The target, an anti-sigma factor from Peptoniphilaceae: MEKISLKIPANAKYFSSVRLFLSGILTGMNFDIEKIEDLKMALSECLNVALKLECEEIIEIEFAISGNQIKIKIGNICEKETDFSEEISLPLKIVECLVDKCEMEDENLIITAEV

The starting binder, a 120-residue nanobody (VHH): QVQLVESGGALVQPGGSLRLSCAASGFTFNSDVMSWYRQAPGKEREWVAAILLKKDKTSYEDSVKGRFTISRDDARNTVYLQMNSLKPEDTAVYYCARYEWDDDDPETYWGQGTQVTVSS

The predicted pose of the binder on its target:
């Protein structure tokens, strides 16, 4: 299993770079074009959630590659007593429709896709 | 060039039904996510329902699940929100939204909204 980690400032201007990096990783895997586009959209929604939960100045992204599976972990998702839970519901529902698994664990949003 | 025009908002009694329409132009129904949002007076806009057009999958906010149904008519380039068992707390301006994911800079497009009032 191979792991690649990125840290970016919590700013949307870096999101296109993360998507490009994901595209590079996926070129070495046997995903079809539809699944690649789904993952890029799911990643974007996860990054939007991380940005909206303004408890971090840094967004951390980890790609874990194992055979024909990729897991993407986005943190740190800070759980505040806040009114923002309603504002992240659509992004999370979109992600659930696009990937094989979506879960929240230990202040991280984790998405999984298999070839 | 993308335009979303909502219609069908009305005054209805509690327990009533209403169907909203969102006529879309300027794009082909393909890989988009079409959704409905609503904004009640004095509250923030909230998501209600979505349809992932390419996957033909639907999702609903918990308070409307079982009462609201999002659907599509590709021949008319139109998305619908069928609202049944309406409650006073469903009173809001309802917005159609389109999320485009066909380039590196995805955008959300909004309609102008249509007023739904549920009042006894």
């Amino acid at each position: 299993m191979e792991k690649i980690s990125l840290k970016i400032p919590a700013n949307a201007k870096y999101f296109s770079s993360v998507r490009l990096f994901l595209s590079g990783i996926l070129t070495g895997m046997n995903f079809d074009i539809e699944k690649i586009e789904d993952l890029k959209m799911a990643l974007s929604e996860c990054l939007n959630v991380a940005l909206k939960l303004e408890c971090e100045e840094i967004i951390e992204i980890e790609f874990a590659i194992s055979g024909n599976q990729i897991k993407i972990k986005i943190g740190n998702i800070c759980e505040k007593e806040t009114d923002f839970s309603e504002e992240i519901s659509l992004p999370l529902k979109i992600v659930e429709c696009l990937v094989d698994k979506c879960e929240m664990e230990d202040e991280n949003l984790i998405i999984t896709a298999e070839v | 060039q993308v335009q979303l025009v909502e219609s069908g908002g009305a005054l209805v009694q509690p327990g009533g039904s209403l169907r909203l329409s969102c006529a879309a132009s300027g794009f082909t129904f393909n890989s988009d996510v079409m959704s409905w949002y609503r904004q009640a007076p004095g509250k923030e806009r909230e998501w209600v329902a979505a349809i992932l057009l390419k996957k033909d999958k639907t999702s609903y906010e918990d308070s409307v699940k079982g009462r609201f149904t999002i659907s599509r008519d590709d021949a008319r380039n139109t998305v619908y929100l069928q609202m049944n068992s309406l409650k006073p707390e469903d009173t809001a301006v309802y917005y159609c939204a389109r999320y485009e994911w066909d380039d590196d800079d995805p955008e959300t497009y909004w309609g102008q909204g249509t007023q739904v009032t549920v009042s006894s």

The site was largely helical. The target offered a hydrophobic patch (Leu90, Ile94, Cys97, Leu98) and an acidic stretch (Glu34, Asp38, Glu45) around Met41, with Arg19 nearby. Numbering runs sequentially along each chain and follows no antibody scheme. Every structure and binding outcome here came from computation rather than experiment.

## Design 1

In the Leu52Tyr + Tyr99Pro + Trp101Met variant, the predicted hold on the target was weaker than at the start. Binder Leu52 had rested against target Cys97 and Leu98, Tyr99 had hydrogen-bonded to target Glu45, and Trp101 had covered target Arg19, Met41 and Ser44. No reliable pose emerged, so the cost of removing two CDR3 aromatics is only a plausible explanation.

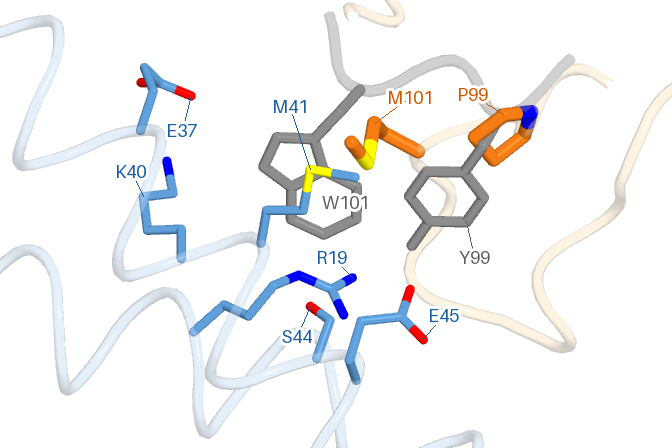
Trp101Met and Tyr99Pro on the earlier pose near target Arg19, Met41 and Glu45, with old side chains gray, new ones orange and target residues blue. In every panel, a dashed line is a polar contact in that particular model; some don't hold up in repeat predictions, and the text doesn't count them.

## Design 2

Tyr99Arg + Asp104Tyr versus the starting design: the variant was predicted to bind tighter. Arg99 replaced a hydrogen bond to target Glu45 with a salt bridge. Where Asp104 had only grazed target Arg19, Tyr104 lay against Arg19, Glu37, Lys40 and Met41, with a hydrogen bond to Glu37 and a backbone hydrogen bond to target Ser44. Charge pairing and added burial may both have helped, and both substitutions were carried forward.

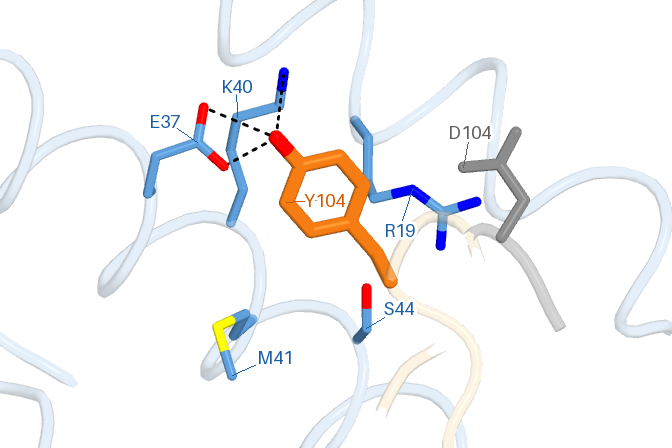
Asp104Tyr near target Arg19, Glu37 and Met41, with the old binder laid onto the new pose.

## Design 3

Judged against the best design so far, the Leu52Trp + Arg99Tyr variant's modelled hold was far looser. It could not be placed with confidence. Tyrosine cannot form Arg99's salt bridge to target Glu45, and tryptophan may have been too bulky for Leu52's place beside target Cys97 and Leu98.

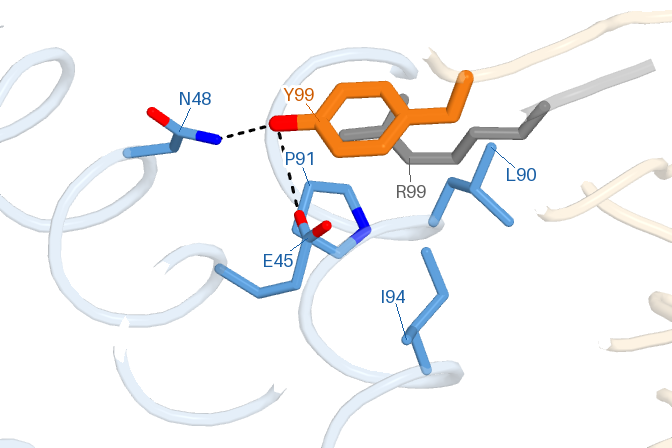
Arg99Tyr near target Glu45, Asn48 and Ile94.

## Design 4

Applied to design 2, Lys57Tyr + Tyr104Met was predicted to disfavor binding. Tyr57 touched target Cys97 as the lysine had, although binder Leu52 lost that contact. Met104 merely brushed target Arg19, giving up the tyrosine's broad packing and hydrogen bonds, which seems the likelier cause.

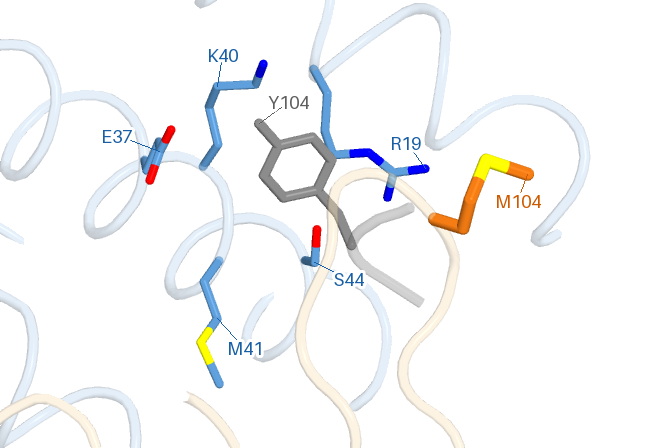
Tyr104Met near target Arg19, Glu37 and Met41.

## Design 5

One would expect Lys54Glu + Arg99Lys + Tyr104Asn to bind far more weakly than design 2. With no dependable pose, the reasons are inferred. Binder Lys54 had paired with target Asp38 beside Glu34, so glutamate would put an acid among acids. Lys99 kept the charge but lacked arginine's forked hydrogen-bonding group, and Asn104 had no ring to pack.

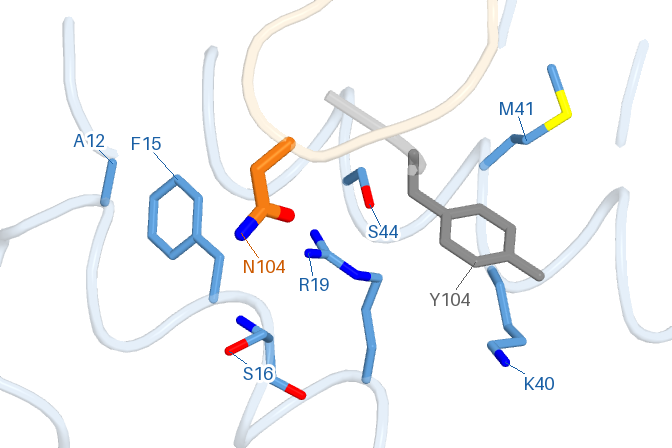
Tyr104Asn on the earlier pose near target Arg19, Lys40 and Met41.

## Design 6

In the Lys55His + Trp101Asn variant, the computed hold was weaker than design 2's. His55 made a hydrogen bond to target Asp38 where lysine had formed salt bridges to Glu34 and Asp38. Asn101 kept none of the tryptophan's contacts with target Met41, Glu45 and Ile94. The binder shifted and found new salt bridges, which apparently did not compensate.

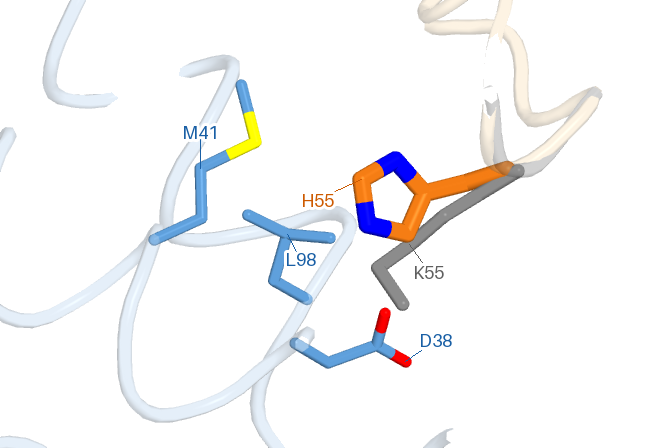
Lys55His near target Asp38, Met41 and Leu98, with the old binder laid onto the new pose.

## Design 7

Lys54Tyr + Pro106Asn versus the best design so far: predicted binding was far weaker, and no trustworthy pose was found. Tyr54 removed the charge that had paired with target Asp38. Binder Pro106 had leaned on target Glu45, and its rigid ring may also have steadied CDR3.

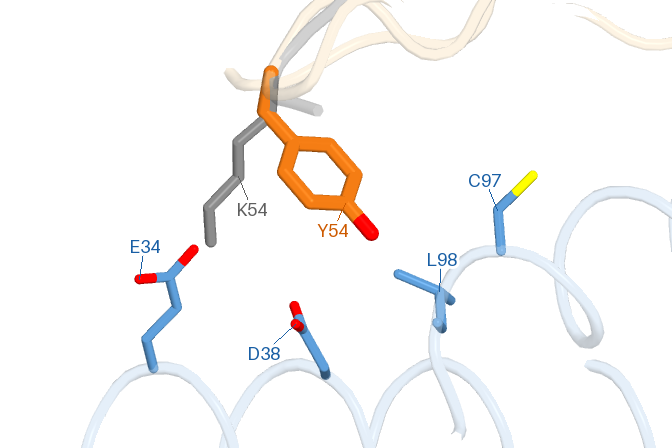
Lys54Tyr on the earlier pose near target Glu34 and Asp38.

## Design 8

Judged against design 2, the Arg99Asn + Trp101Tyr + Tyr104Asp variant's predicted hold was far looser. The original residues had supplied the salt bridge to target Glu45 and much of the packing around target Met41. The variant's placement was uncertain, and the loss cannot be assigned to any one substitution.

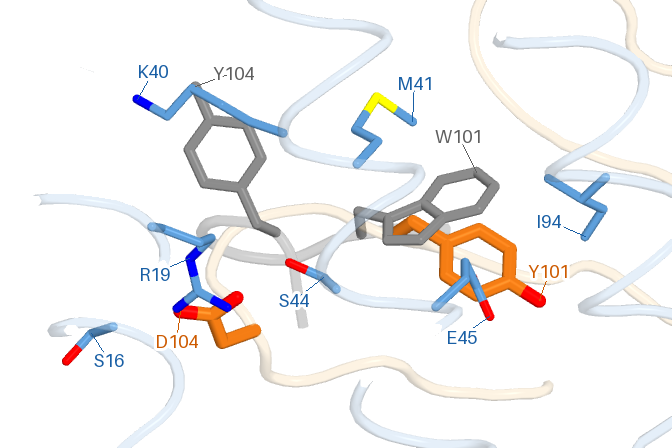
Tyr104Asp and Trp101Tyr on the earlier pose near target Arg19, Met41 and Glu45.

## Design 9

Applied to design 2, Glu100Val + Asp102Gly + Asp105Gly favored binding in the prediction. Position 100 made no lasting contact before or after, both glycines only skimmed the target, and Asp105's salt bridge to target Arg19 disappeared. Elsewhere, binder Lys54 and Tyr104 reached target Met41 and Ala12, respectively, but the contacts do not clearly explain the gain. Shedding three negative charges near an acidic surface may have helped, as may a more pliable loop. All three substitutions were kept.

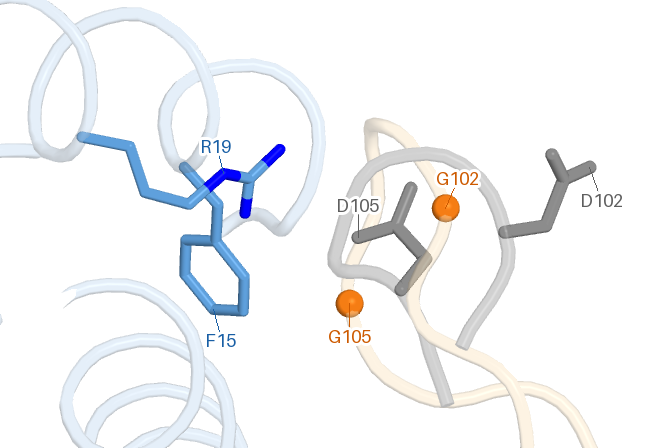
Asp105Gly and Asp102Gly near target Phe15 and Arg19.

## Design 10

One would expect Lys55Met + Lys57Trp + Gly102Trp to bind more weakly than design 9. Trp57 spread beyond target Cys97 onto Lys93 and Ile94, while Trp102, like the glycine, hardly reached target Arg19. Met55 traded salt bridges to target Glu34 and Asp38 for contact with Cys97. Extra hydrophobic surface seemed a poor exchange for that charge pairing.

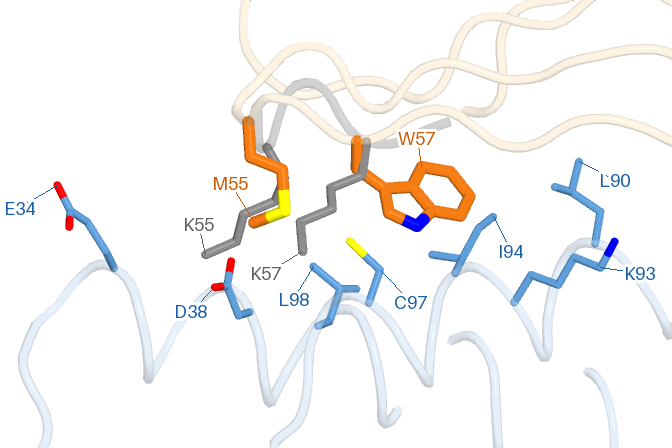
Lys57Trp and Lys55Met near target Glu34, Asp38, Lys93 and Cys97.

## Design 11

In the Ser31Gly + Lys55Val variant, the modelled hold was weaker than design 9's. Binder position 31 scarcely met target Met41 either way. Val55 touched target Leu98 but lost the bridges to Glu34 and Asp38, again suggesting that position 55 needs its positive charge.

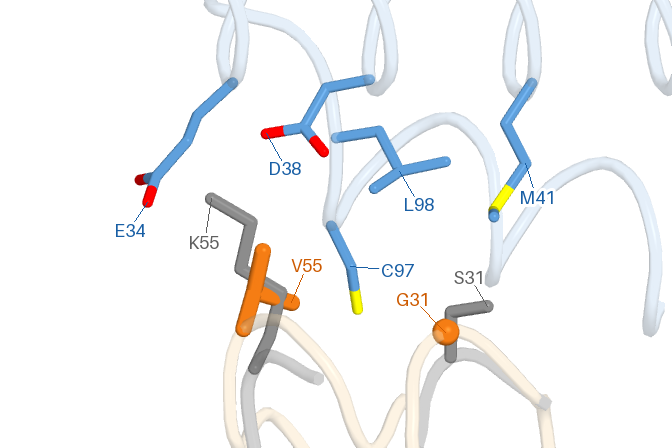
Lys55Val and Ser31Gly near target Glu34, Asp38, Met41 and Leu98.

## Design 12

Lys54Arg + Trp101Tyr versus design 9: the variant was predicted to bind far tighter. Arg54 retained the salt bridge to target Asp38, and Tyr101, like tryptophan, lay on target Met41 and Glu45 and hydrogen-bonded to the latter. Binder Leu52 gained contacts with target Ile94 and Cys97, and binder Lys55 packed against target Asp38. These modest changes hardly explain so large a gain, though the smaller ring may have let the binder seat better. This became the best design so far.

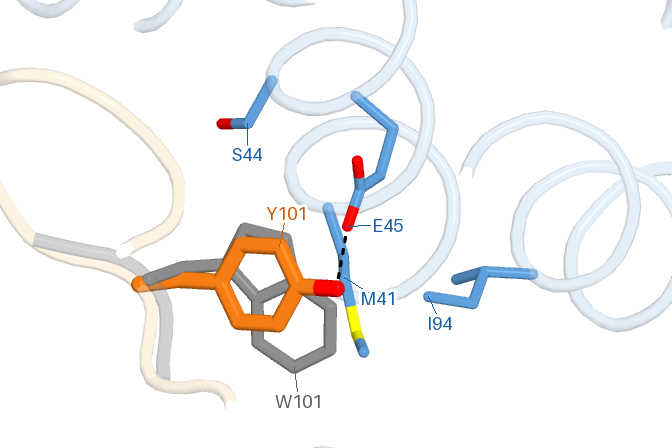
Trp101Tyr near target Met41, Glu45 and Ile94.

## Design 13

Judged against design 12, the Asp32Thr + Tyr101Trp variant's computed hold was far looser. Neither residue at 32 engaged the target steadily, and Trp101 reproduced the tyrosine's contacts, yet binder Leu52 lost target Ile94 and binder Asp103 lost its packing against target Ser16. This fits better seating with tyrosine, although an indirect effect of Thr32 remains possible.

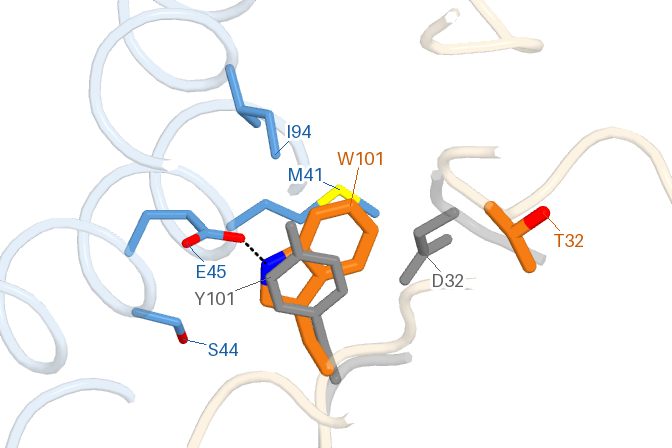
Tyr101Trp and Asp32Thr with target Met41, Glu45 and Ile94.

## Design 14

Applied to the best design so far, Leu52Phe + Arg54Ser + Tyr104Phe strongly disfavored predicted binding. Ser54 gave up the bridge to target Asp38, and neighboring Lys55 lost its bridge to target Glu34. Phe52 exchanged target Ile94 for Met41. Tyr104 by now sat against target Ala12 and Lys13, as did Phe104, so the contacts point toward CDR2 as the trouble.

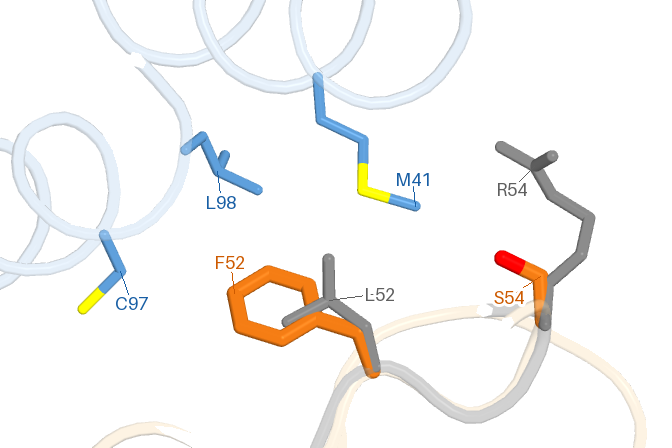
Leu52Phe and Arg54Ser near target Met41, Cys97 and Leu98, with the old binder laid onto the new pose.

## Design 15

One would expect Leu52Val + Arg99Trp to bind far more weakly than design 12. The shorter Val52 no longer reached target Leu98. Trp99 touched target Glu45, Leu90, Pro91 and Ile94 but could not form arginine's salt bridge. Covering a carboxylate without a countercharge is often costly, and may have outweighed the new packing.

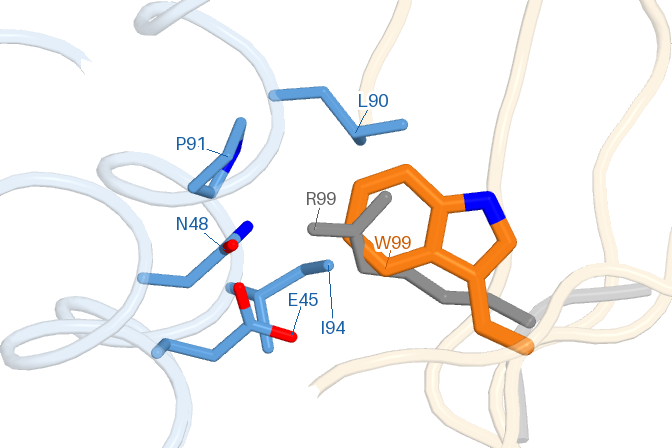
Arg99Trp near target Glu45, Leu90, Pro91 and Ile94.

## Design 16

In the Arg99Asn + Tyr104Phe variant, the predicted hold was far weaker than design 12's. Short, neutral Asn99 barely reached target Glu45, and binder Leu52 slipped off target Ile94 and Cys97. Phe104 preserved the contacts with target Ala12 and Lys13, making the lost salt bridge the likelier cause.

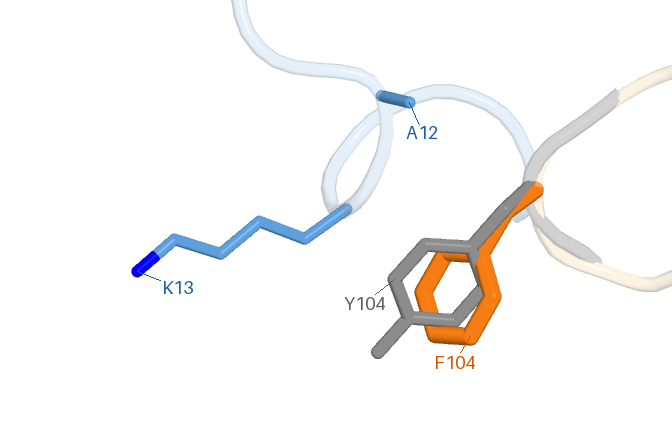
Tyr104Phe near target Ala12 and Lys13.

## Design 17

Leu52Ile + Lys57Ile + Tyr104Asp versus design 12: they were predicted to bind about the same. Ile52 kept leucine's contacts and added target Met41. Ile57 still touched target Cys97 but lost the hydrogen bond to its backbone, and Asp104 held target Ala12 while releasing Lys13. Either each change was tolerated or gains offset losses. None was carried forward.

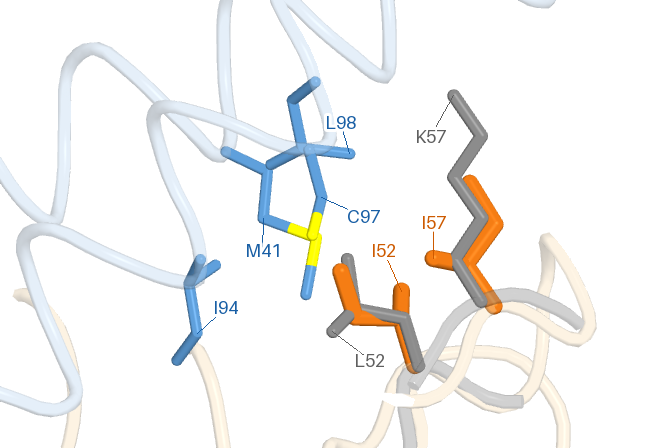
Leu52Ile and Lys57Ile near target Met41, Ile94, Cys97 and Leu98.

## What the target wants

The best overall was design 12: QVQLVESGGALVQPGGSLRLSCAASGFTFNSDVMSWYRQAPGKEREWVAAILLRKDKTSYEDSVKGRFTISRDDARNTVYLQMNSLKPEDTAVYYCARRVYGDYGPETYWGQGTQVTVSS

It carried Lys54Arg + Tyr99Arg + Glu100Val + Trp101Tyr + Asp102Gly + Asp104Tyr + Asp105Gly. Its interface was modelled with confidence, and its predicted binding was far better than the starting design's.

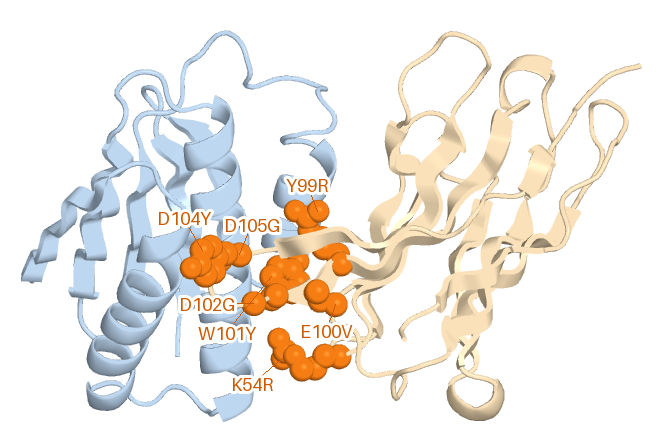
The final complex, with the target pale blue, the binder pale orange and side chains that differ from the start as orange spheres.

The predictions favor positive binder residues facing the target's acids: Arg99 at Glu45, Arg54 at Asp38, and Lys55 at Glu34 and Asp38. Every design that removed one of these charges fared worse, even when it added packing, although no substitution was tested alone.

They also favor moderate bulk: leucine or isoleucine at binder position 52 against target Ile94, Cys97 and Leu98, and probably tyrosine over tryptophan at 101 against target Met41 and Glu45. Binder Val33 and Trp47, never varied, covered more of the hydrophobic patch, while Pro106 rested on target Glu45 and Asn48. Binder Tyr104 looked useful when it lay on target Glu37 and Met41, but seemed replaceable in its later position. The predictions argue against a heavily acidic CDR3, aromatic residues at 52, and neutral or acidic side chains at 54, 55 and 99.